Nanobody design against the UDP-N-acetylglucosamine transferase subunit ALG13 of Nematocida ausubeli

Target sequence: MRLVITTGSFGFNQLIDRIILSIDIISLQYNEIYIQYGMKEPESLKNLCLDGIPVRIHKVRYYSDINEFVMGADLIITHGGTGTVISLLGNTSLLGNIPFIVIPNKELINNHQVEYCDSISSDIFVSDLDSVVNDILKGGVQKRRLGLSESLWAEEIMPYL

Starting nanobody, numbered sequentially along the chain: EVQLVESGGGLVQPGGSLRLSCAASGRTFGINEVGWFRQAPGQEREFVALISWIGGGTDYSDSAKGRFTISRDNAKNTVYLQMNSLKPEDTGVYFCAADIISPSLGLYWGQGTQVTVSS

Predicted complex (target, then binder):
């Protein structure tokens, strides 16, 4: 199975560090892992040694198109940047039912994003750094409803862009 | 293209304060996050502070917490870094960086402003 991790343009080292710390367990279910790391590559990823672990790691700093980057994923983990979440929710016809888990950077969560995530929490699986490895091993949300409509985009999301 | 211009750097004594400004111009619609980074000679760029443009959420490096405050003025398309209790180890070139809501990733960088903390 393929796991895809996005951290935005600036990165989210704590998320990547957490994944790398548990790579041996995660690799039992995901034999191919894509890690987008952003501005600074964390030392855990730079110095990663996979001796004896049957996993292929693909690391990139930036992608040119999120839809191409996440295509074929069985699970997506994302830092929850507004642009990333909007893109994933807005491409239901292209991405289909690929489950994704949002791990907010607690320092960057704003009141507007908190209110938005609370209003649609049944449609998005929001988790945290302490739980993310367990959530990956469970395969994320068993079913994610990708039911955001064009009117939600026009009325609730686009005015805040 | 977004263009970023830093200002407010200078020479200051230990314990002093400076306020850096990052003015954004050009295609500023859709700015998502803005951050400050610094680079000492012979070192890699180091994260200092980050602010979410719309919601105002902030994040700080361990070395900046409690001493530095990032803020924004969206009417002026400007982000500020208030630096208090400056130490010699804060010396470096301070860069502003921004990303834009986009299917692609990447940062727009300013040219930097020098901060020197020396007695």
């Amino acid at each position: 199975m393929r796991l895809v991790i996005t951290t935005g343009s600036f990165g989210f080292n704590q998320l990547i560090d957490r994944i790398i710390l548990s790579i041996d367990i995660i690799s039992l279910q995901y034999n191919e892992i894509y890690i987008q790391y952003g501005m600074k590559e964390p030392e855990s990823l730079k110095n990663l040694c996979l001796d004896g672990i049957p996993v292929r790691i693909h690391k990139v700093r930036y992608y040119s198109d999120i839809n191409e980057f996440v295509m074929g994923a069985d699970l997506i983990i994302t830092h929850g940047g507004t642009g990333t979440v909007i893109s994933l929710l807005g491409n239901t016809s292209l991405l289909g039912n690929i489950p994704f888990i949002v791990i907010p950077n607690k320092e960057l969560i704003n009141n507007h994003q908190v209110e938005y995530c609370d209003s649609i929490s049944s449609d998005i699986f929001v988790s945290d750094l302490d739980s993310v490895v367990n959530d990956i091993l469970k395969g994320g949300v068993q079913k994610r409803r990708l039911g955001l409509s064009e009117s939600l985009w026009a009325e609730e999301i686009m005015p805040y862009l | 293209e977004v263009q970023l211009v830093e200002s407010g750097g200078g020479l200051v004594q230990p314990g002093g304060s400076l306020r850096l400004s990052c003015a954004a111009s050009g295609r500023t619609f859709g700015i998502n996050e803005v951050g400050w980074f610094r680079q000492a000679p012979g070192q890699e760029r180091e994260f200092v502070a980050l602010i979410s443009w719309i919601g105002g959420g902030t994040d700080y490096s361990d070395s900046a917490k409690g001493r530095f405050t990032i803020s924004r003025d969206n009417a002026k398309n400007t982000v500020y870094l208030q630096m208090n209790s400056l130490k010699p180890e804060d010396t470096g070139v301070y860069f502003c960086a921004a990303d834009i809501i986009s299917p692609s990733l990447g940062l727009y960088w300013g040219q930097g402003t020098q901060v020197t903390v020396s007695s």

All structures and outcomes here were computed rather than measured, with each effect judged by comparing predicted interfaces.

Mutant 1. Following F29S and S52T, the complex was predicted to be about as stable as the starting one. Position 29 in CDR1 made no consistent contact with either side chain. In CDR2, S52 had hydrogen-bonded to target N110, whereas threonine only grazed target L108 and Q113. The backbone of binder G55 bonded to N110 instead, which may have offset the loss. The starting design remained the current lead.

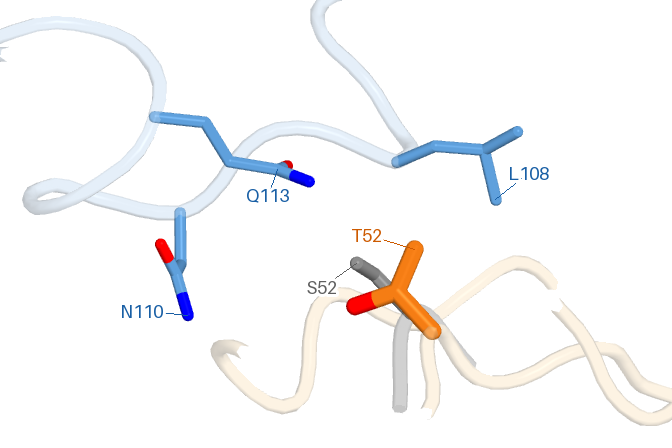
S52T near target L108, N110 and Q113, with the old side chain in gray, the new one in orange and target residues in blue. Here and below, any dashes link polar atoms that lie close in one sampled model; some don't hold up in repeat predictions, and the text doesn't count them.

Mutant 2. The V34Y and D99L variant showed much poorer predicted binding and was dropped. V34 in CDR1 had brushed target F10, and D99 in CDR3 had packed against target S9 and F10. The mutant had no reliable pose, so its contacts could not be read. A bulky tyrosine may have disturbed the nanobody's core, or leucine may have suited the polar S9 less well than aspartate.

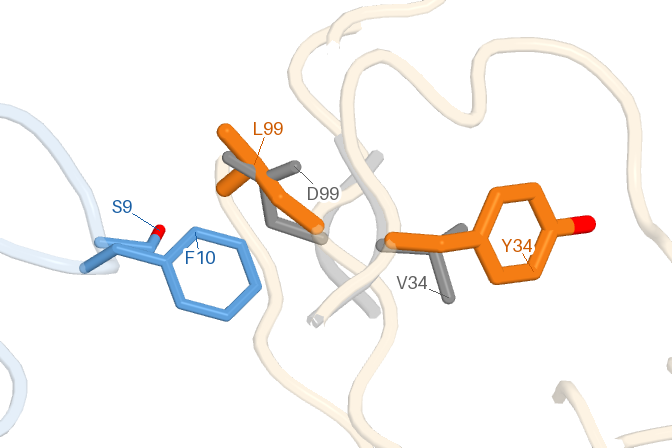
D99L and V34Y near target S9 and F10, with the variant laid onto the earlier pose.

Mutant 3. G30R with S104A gave a better predicted binder, which became the current lead. Position 30 in CDR1 had no persistent contact before or after, and alanine at 104 in CDR3 lay against target S64 just as serine had. The serine hydroxyl thus seemed dispensable, but these contacts did not explain the gain or show which change produced it.

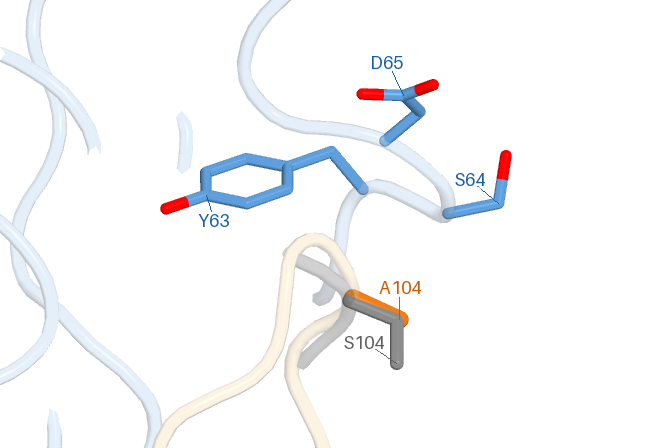
S104A beside target Y63, S64 and D65.

Mutant 4. Following S52D and D59S, both in CDR2, the modelled complex was more stable. Neither position had held a regular contact in the current lead. In a shifted pose, D52 hydrogen-bonded to target T82, including its backbone, and both new residues packed against target K106. Binder L50 also reached that lysine, and binder E33 formed a salt bridge with it.

The acidic group had in effect moved to a place with hydrogen-bond donors and a positive charge nearby. In the starting design, D59 had sat close to the similarly charged target E107, so its removal may also have helped. Both changes were carried forward.

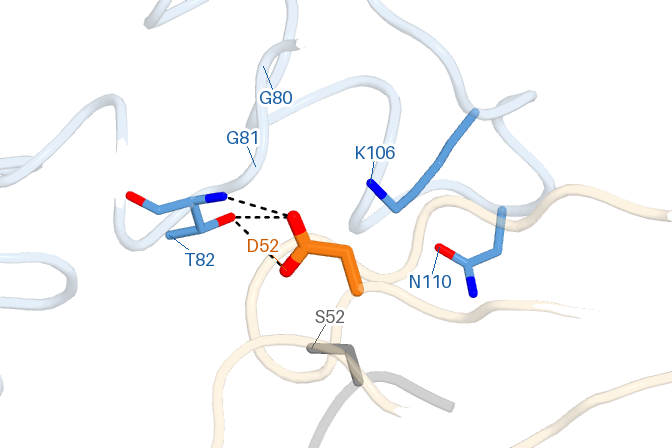
S52D among target G80, G81, T82, K106 and N110.

Mutant 5. The L50V and I54R variant showed far weaker predicted binding and was set aside. In CDR2, L50 had spanned target F10 and K106, but the shorter valine reached only F10. I54 had packed against target T82 and Y160, while arginine only skimmed T82 and E156. Binder E33 and D52 also lost their hold on K106, salt bridge included. Both sites seemed to suit the original hydrophobic side chains, though their separate effects were unknown.

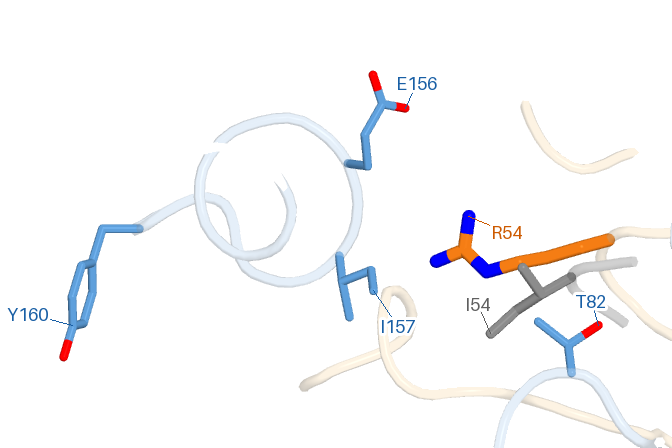
I54R near target T82, E156, I157 and Y160.

Mutant 6. D99Q with L107S, both in CDR3, made a much worse binder in the prediction, and the current lead stood. D99 had hydrogen-bonded to target S9, and L107 had covered target S9, F10 and M39. No dependable pose emerged. Serine would offer little cover for that largely hydrophobic patch, and the longer, neutral glutamine might not reproduce the aspartate's bond.

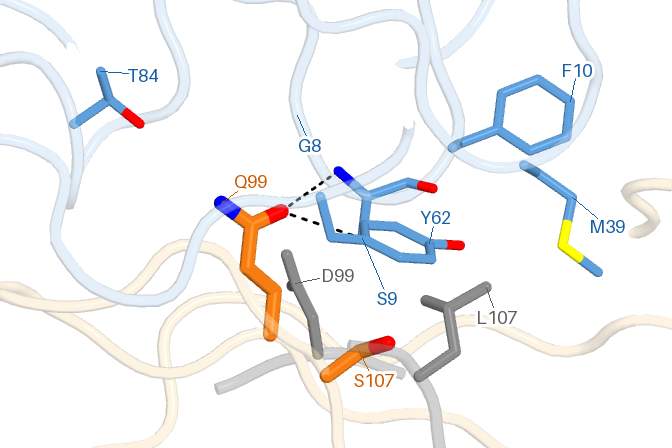
D99Q and L107S with target G8, S9, F10, M39, Y62 and T84.

Mutant 7. Following G56Y and L105V, the complex was predicted to be far less stable, and neither change was kept. G56 in CDR2 had made no lasting contact, whereas tyrosine packed against target Y116 and formed a backbone bond with target I109. In CDR3, valine kept L105's contacts with target G8, Y62 and Y63 but fell short of Q36. Binder N32 and D52 lost their bonds to the backbone of target G83 and T82, respectively. The new contacts apparently did not make up for those lost.

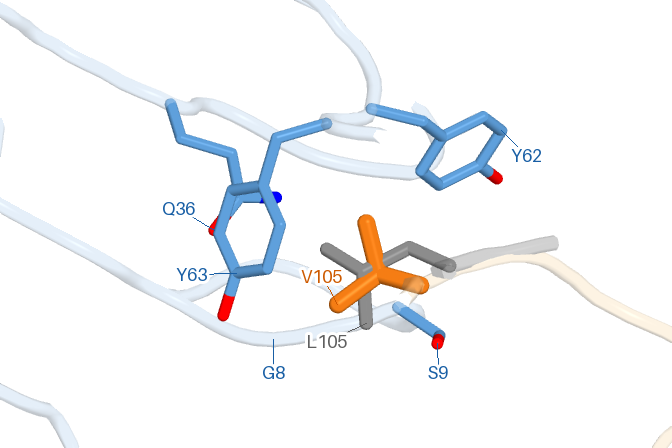
L105V among target G8, S9, Q36, Y62 and Y63.

Mutant 8. The I54V and L105R variant showed poorer computed binding and was not retained. Valine preserved the packing of position 54 against target T82 and Y160. Arginine left L105's contacts with target G8, Q36 and Y62, and hydrogen-bonded to target Y63, T84 and the backbone of S64. The pose moved, and although binder N32 gained bonds to T84, two salt bridges broke: binder E33 to target K106 and binder E44 to target K40. The leucine's site probably favored a nonpolar filling over extra polar bonds.

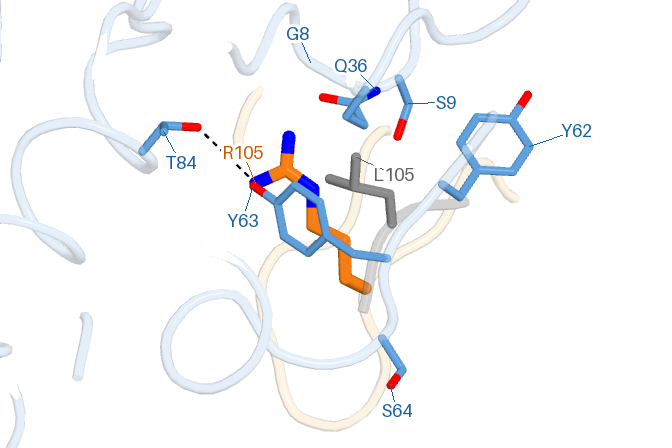
L105R with target G8, S9, Q36, Y62, Y63, S64 and T84.

Mutant 9. G35V with I101K yielded a worse predicted binder, leaving the current lead in place. Valine in CDR1 packed against target F10, which glycine had hardly reached. In CDR3, I101 had rested on target G83 and Y160, but lysine found no steady partner. In an altered pose, binder F47 and L50 met target L108, while binder E33 lost its packing on F10 and K106 and binder N32 its bond to G83. Crowding at F10 or the loss of hydrophobic contact with Y160 could have been responsible.

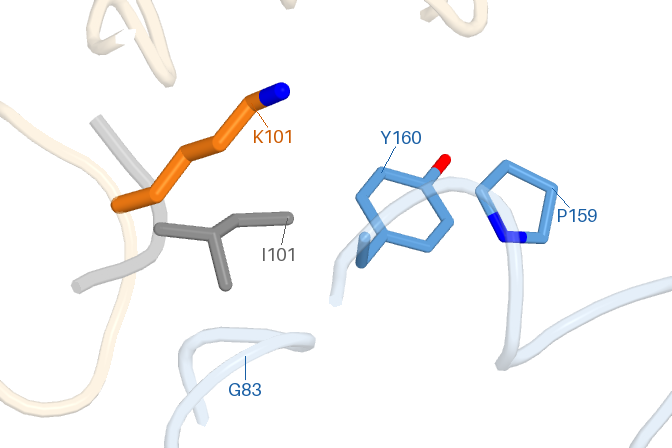
I101K near target G83, P159 and Y160.

Mutant 10. Following D52L and G57N in CDR2, the modelled complex was much less stable, and the pair was discarded. Leucine could not make D52's hydrogen bonds to target T82 and lay against target H112 instead. G57 had grazed target K106, E107 and Q113, whereas asparagine packed on H112 and bonded to target E115. The rearranged pose lacked both the bond from binder N32 to target G83 and the salt bridge from binder E33 to K106. This fitted a role for D52 in holding the pose, without isolating it.

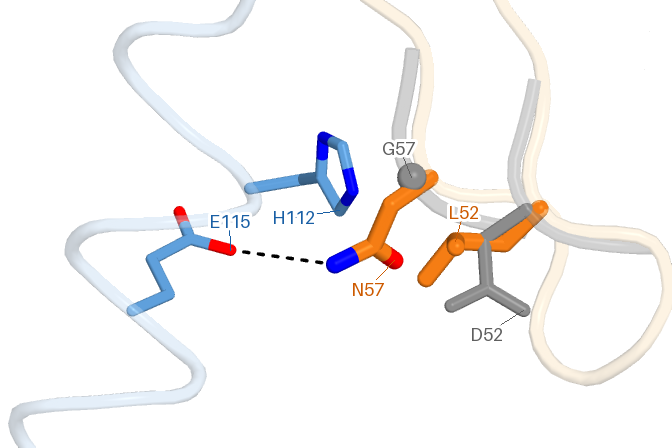
D52L and G57N near target H112 and E115, with the old binder laid onto the new pose.

Mutant 11. The G56L and L107S variant showed much poorer predicted binding and went no further. G56 had been free of steady contacts, L107 had covered target S9, F10 and M39, and the mutant could not be placed with confidence. L107S had now given this result with two different partners, pointing to a need for the leucine, although replacing G56 could also have strained CDR2.

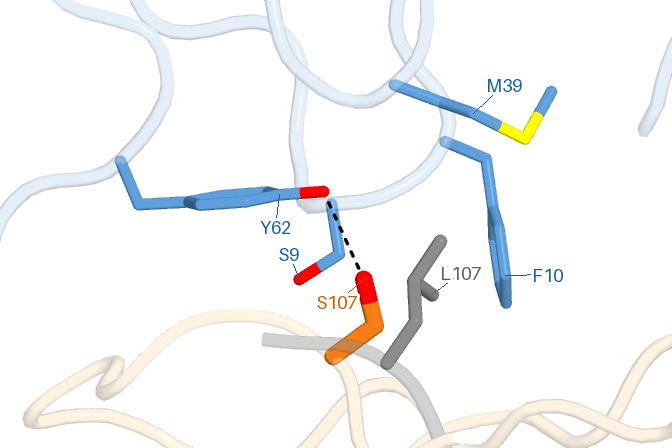
L107S beside target S9, F10, M39 and Y62.

Mutant 12. G35E with S59Y produced a far worse predicted binder, so the current lead was unchanged. G35 had lain at the edge of target F10, and S59 against target K106. No trustworthy pose was found. Glutamate may have put a charge in a tight spot beside the phenyl ring, and tyrosine may have been too large for the space by K106.

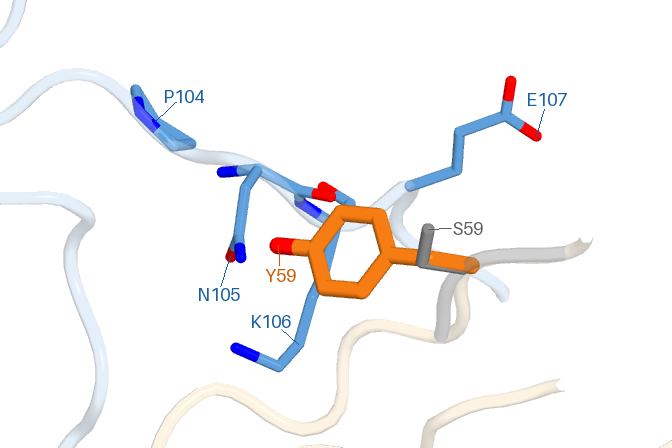
S59Y near target P104, N105, K106 and E107, with the variant laid onto the earlier pose.

Mutant 13. Following G55S and S59I in CDR2, the complex was predicted to be more stable, and this mutant became the current lead. G55 had only brushed target T82, H112 and Q113, while S55 hydrogen-bonded to Q113 through its backbone. Isoleucine at 59 kept the contact with target K106 and added target N105. Its branched side chain plausibly covered more of this loop, including the lysine's hydrocarbon stem, but either change could have supplied the gain.

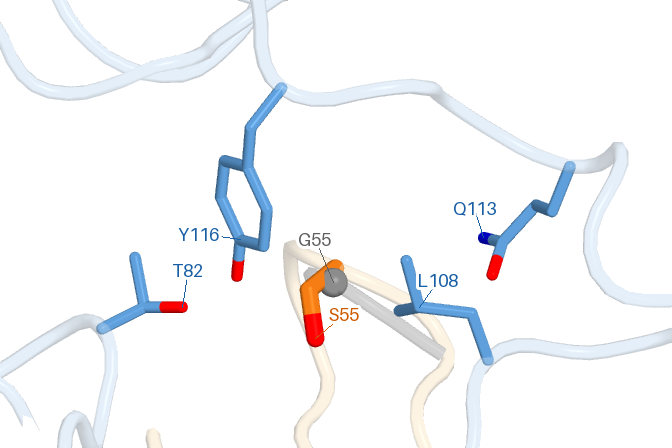
G55S among target T82, L108, Q113 and Y116.

Mutant 14. The R30G and G57A variant showed weaker predicted binding and was not adopted. In the current lead, R30 packed against target Y160, a contact that disappeared on the return to glycine. Alanine at 57 turned a glancing contact with target K106 into packing, binder E33 gained a bond to target H79, and binder I101 packed on target G83. The decline despite these additions suggested that R30 was useful, though the alanine may have carried its own cost in the CDR2 turn.

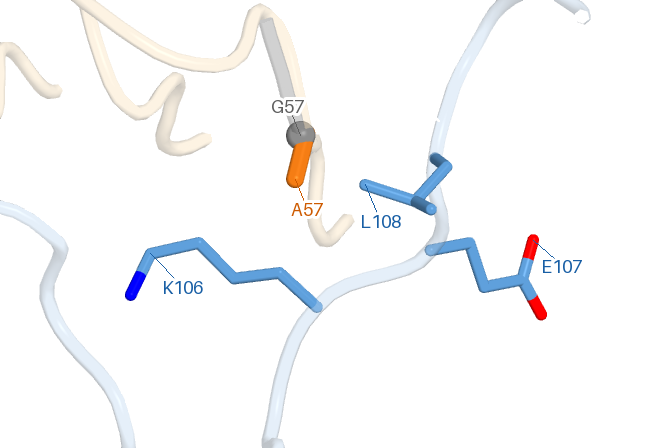
G57A beside target K106, E107 and L108.

Mutant 15. G56R with L107K gave a much worse binder in the model and was dropped. G56 had just touched target I109, and L107 had again covered target S9, F10 and M39. There was no reliable pose to inspect. Lysine would bring a charge to a largely nonpolar patch, but every replacement of G56 had also accompanied a large decline, so the cause stayed ambiguous.

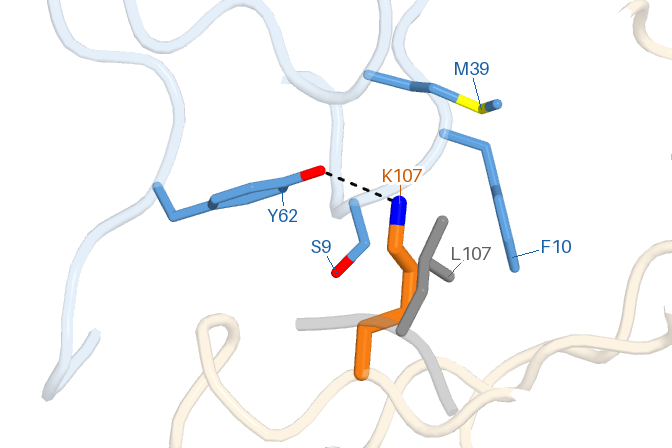
L107K near target S9, F10, M39 and Y62.

Mutant 16. Following N32H and P103T, the computed complex was far less stable, and the current lead was kept. Histidine in CDR1 preserved N32's bond to the backbone of target G83, added one to T82 and packed on G81 and G83. In CDR3, P103 had packed against target D65 and made a backbone bond with target I66, while threonine only lay against S64. Proline's rigidity may have positioned the loop for that bond, although a penalty from histidine could not be excluded.

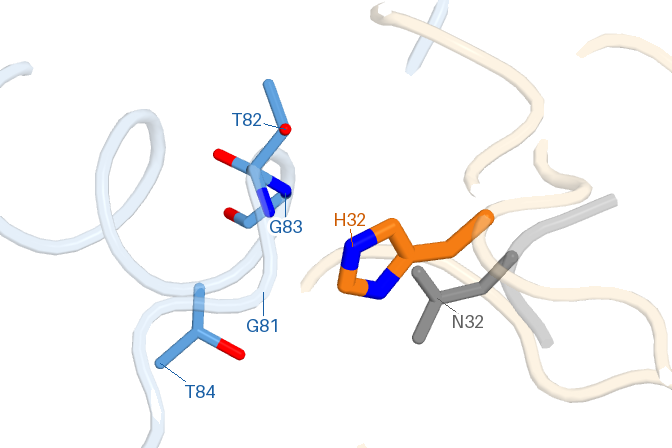
N32H beside target G81, T82, G83 and T84.

Mutant 17. The N32E and S55Q variant showed much poorer predicted binding and was not carried forward. Glutamate exchanged N32's bond to target G83 for one to the backbone of T82 and packed on G81. Glutamine lay against target Q113 without S55's backbone bond. As the pose shifted, binder I59 reached target L108 and binder D99 reached target F10, but binder E33 and L50 lost target K106, breaking the salt bridge. The longer side chains may have pushed the nanobody out of register.

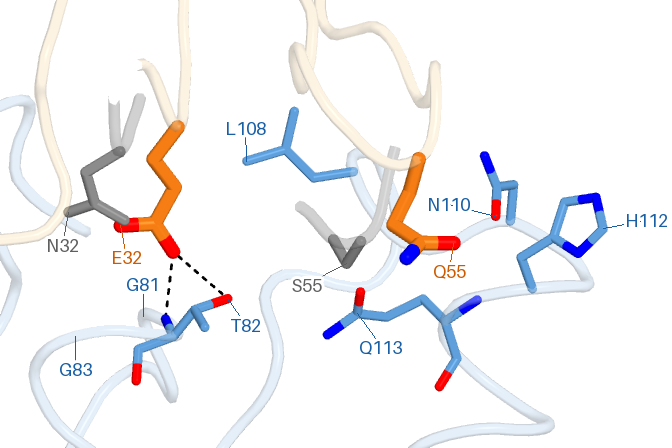
S55Q and N32E with target G81, T82, G83, L108, N110, H112 and Q113.

The best design overall was mutant 13, which differed from the start by G30R, S52D, G55S, D59I and S104A. It was predicted to bind far better than the starting nanobody, with moderate confidence in its interface.

Final sequence: EVQLVESGGGLVQPGGSLRLSCAASGRTFRINEVGWFRQAPGQEREFVALIDWISGGTIYSDSAKGRFTISRDNAKNTVYLQMNSLKPEDTGVYFCAADIISPALGLYWGQGTQVTVSS

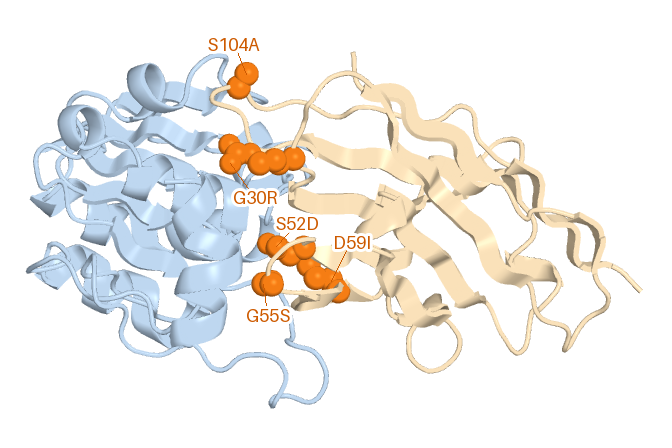
The whole final complex, with the target in pale blue, the binder in pale orange and side chains that differ from the start as orange spheres.

Because changes came in pairs, the preferences at individual positions remained inferences. The predictions favored hydrophobic cover for target F10 and M39, supplied by binder F37, L50, A97, L107 and W109. They also favored leucine at binder 105 against target G8, Q36, Y62 and Y63, and a short acid at binder 99 beside target S9. Binder P103, L105 and G106 added backbone bonds to target I66, Y63 and S9.

Around target K106, the preferred arrangement combined binder E33's salt bridge, a second acid at 52 that also bonded to target T82, and aliphatic packing from L50 and I59. Compact polar residues at binder 32 and 55 bonded to target G83 and Q113, while binder R30, I54 and I101 covered target Y160.

The predictions argued against replacing binder G35, G56 or P103, shortening or charging the leucines at 105 and 107, and putting basic residues at 54 or 101. New contacts seemed a poor trade whenever they came at the expense of the hold on target K106 or the bonds to the backbone of target T82 and G83.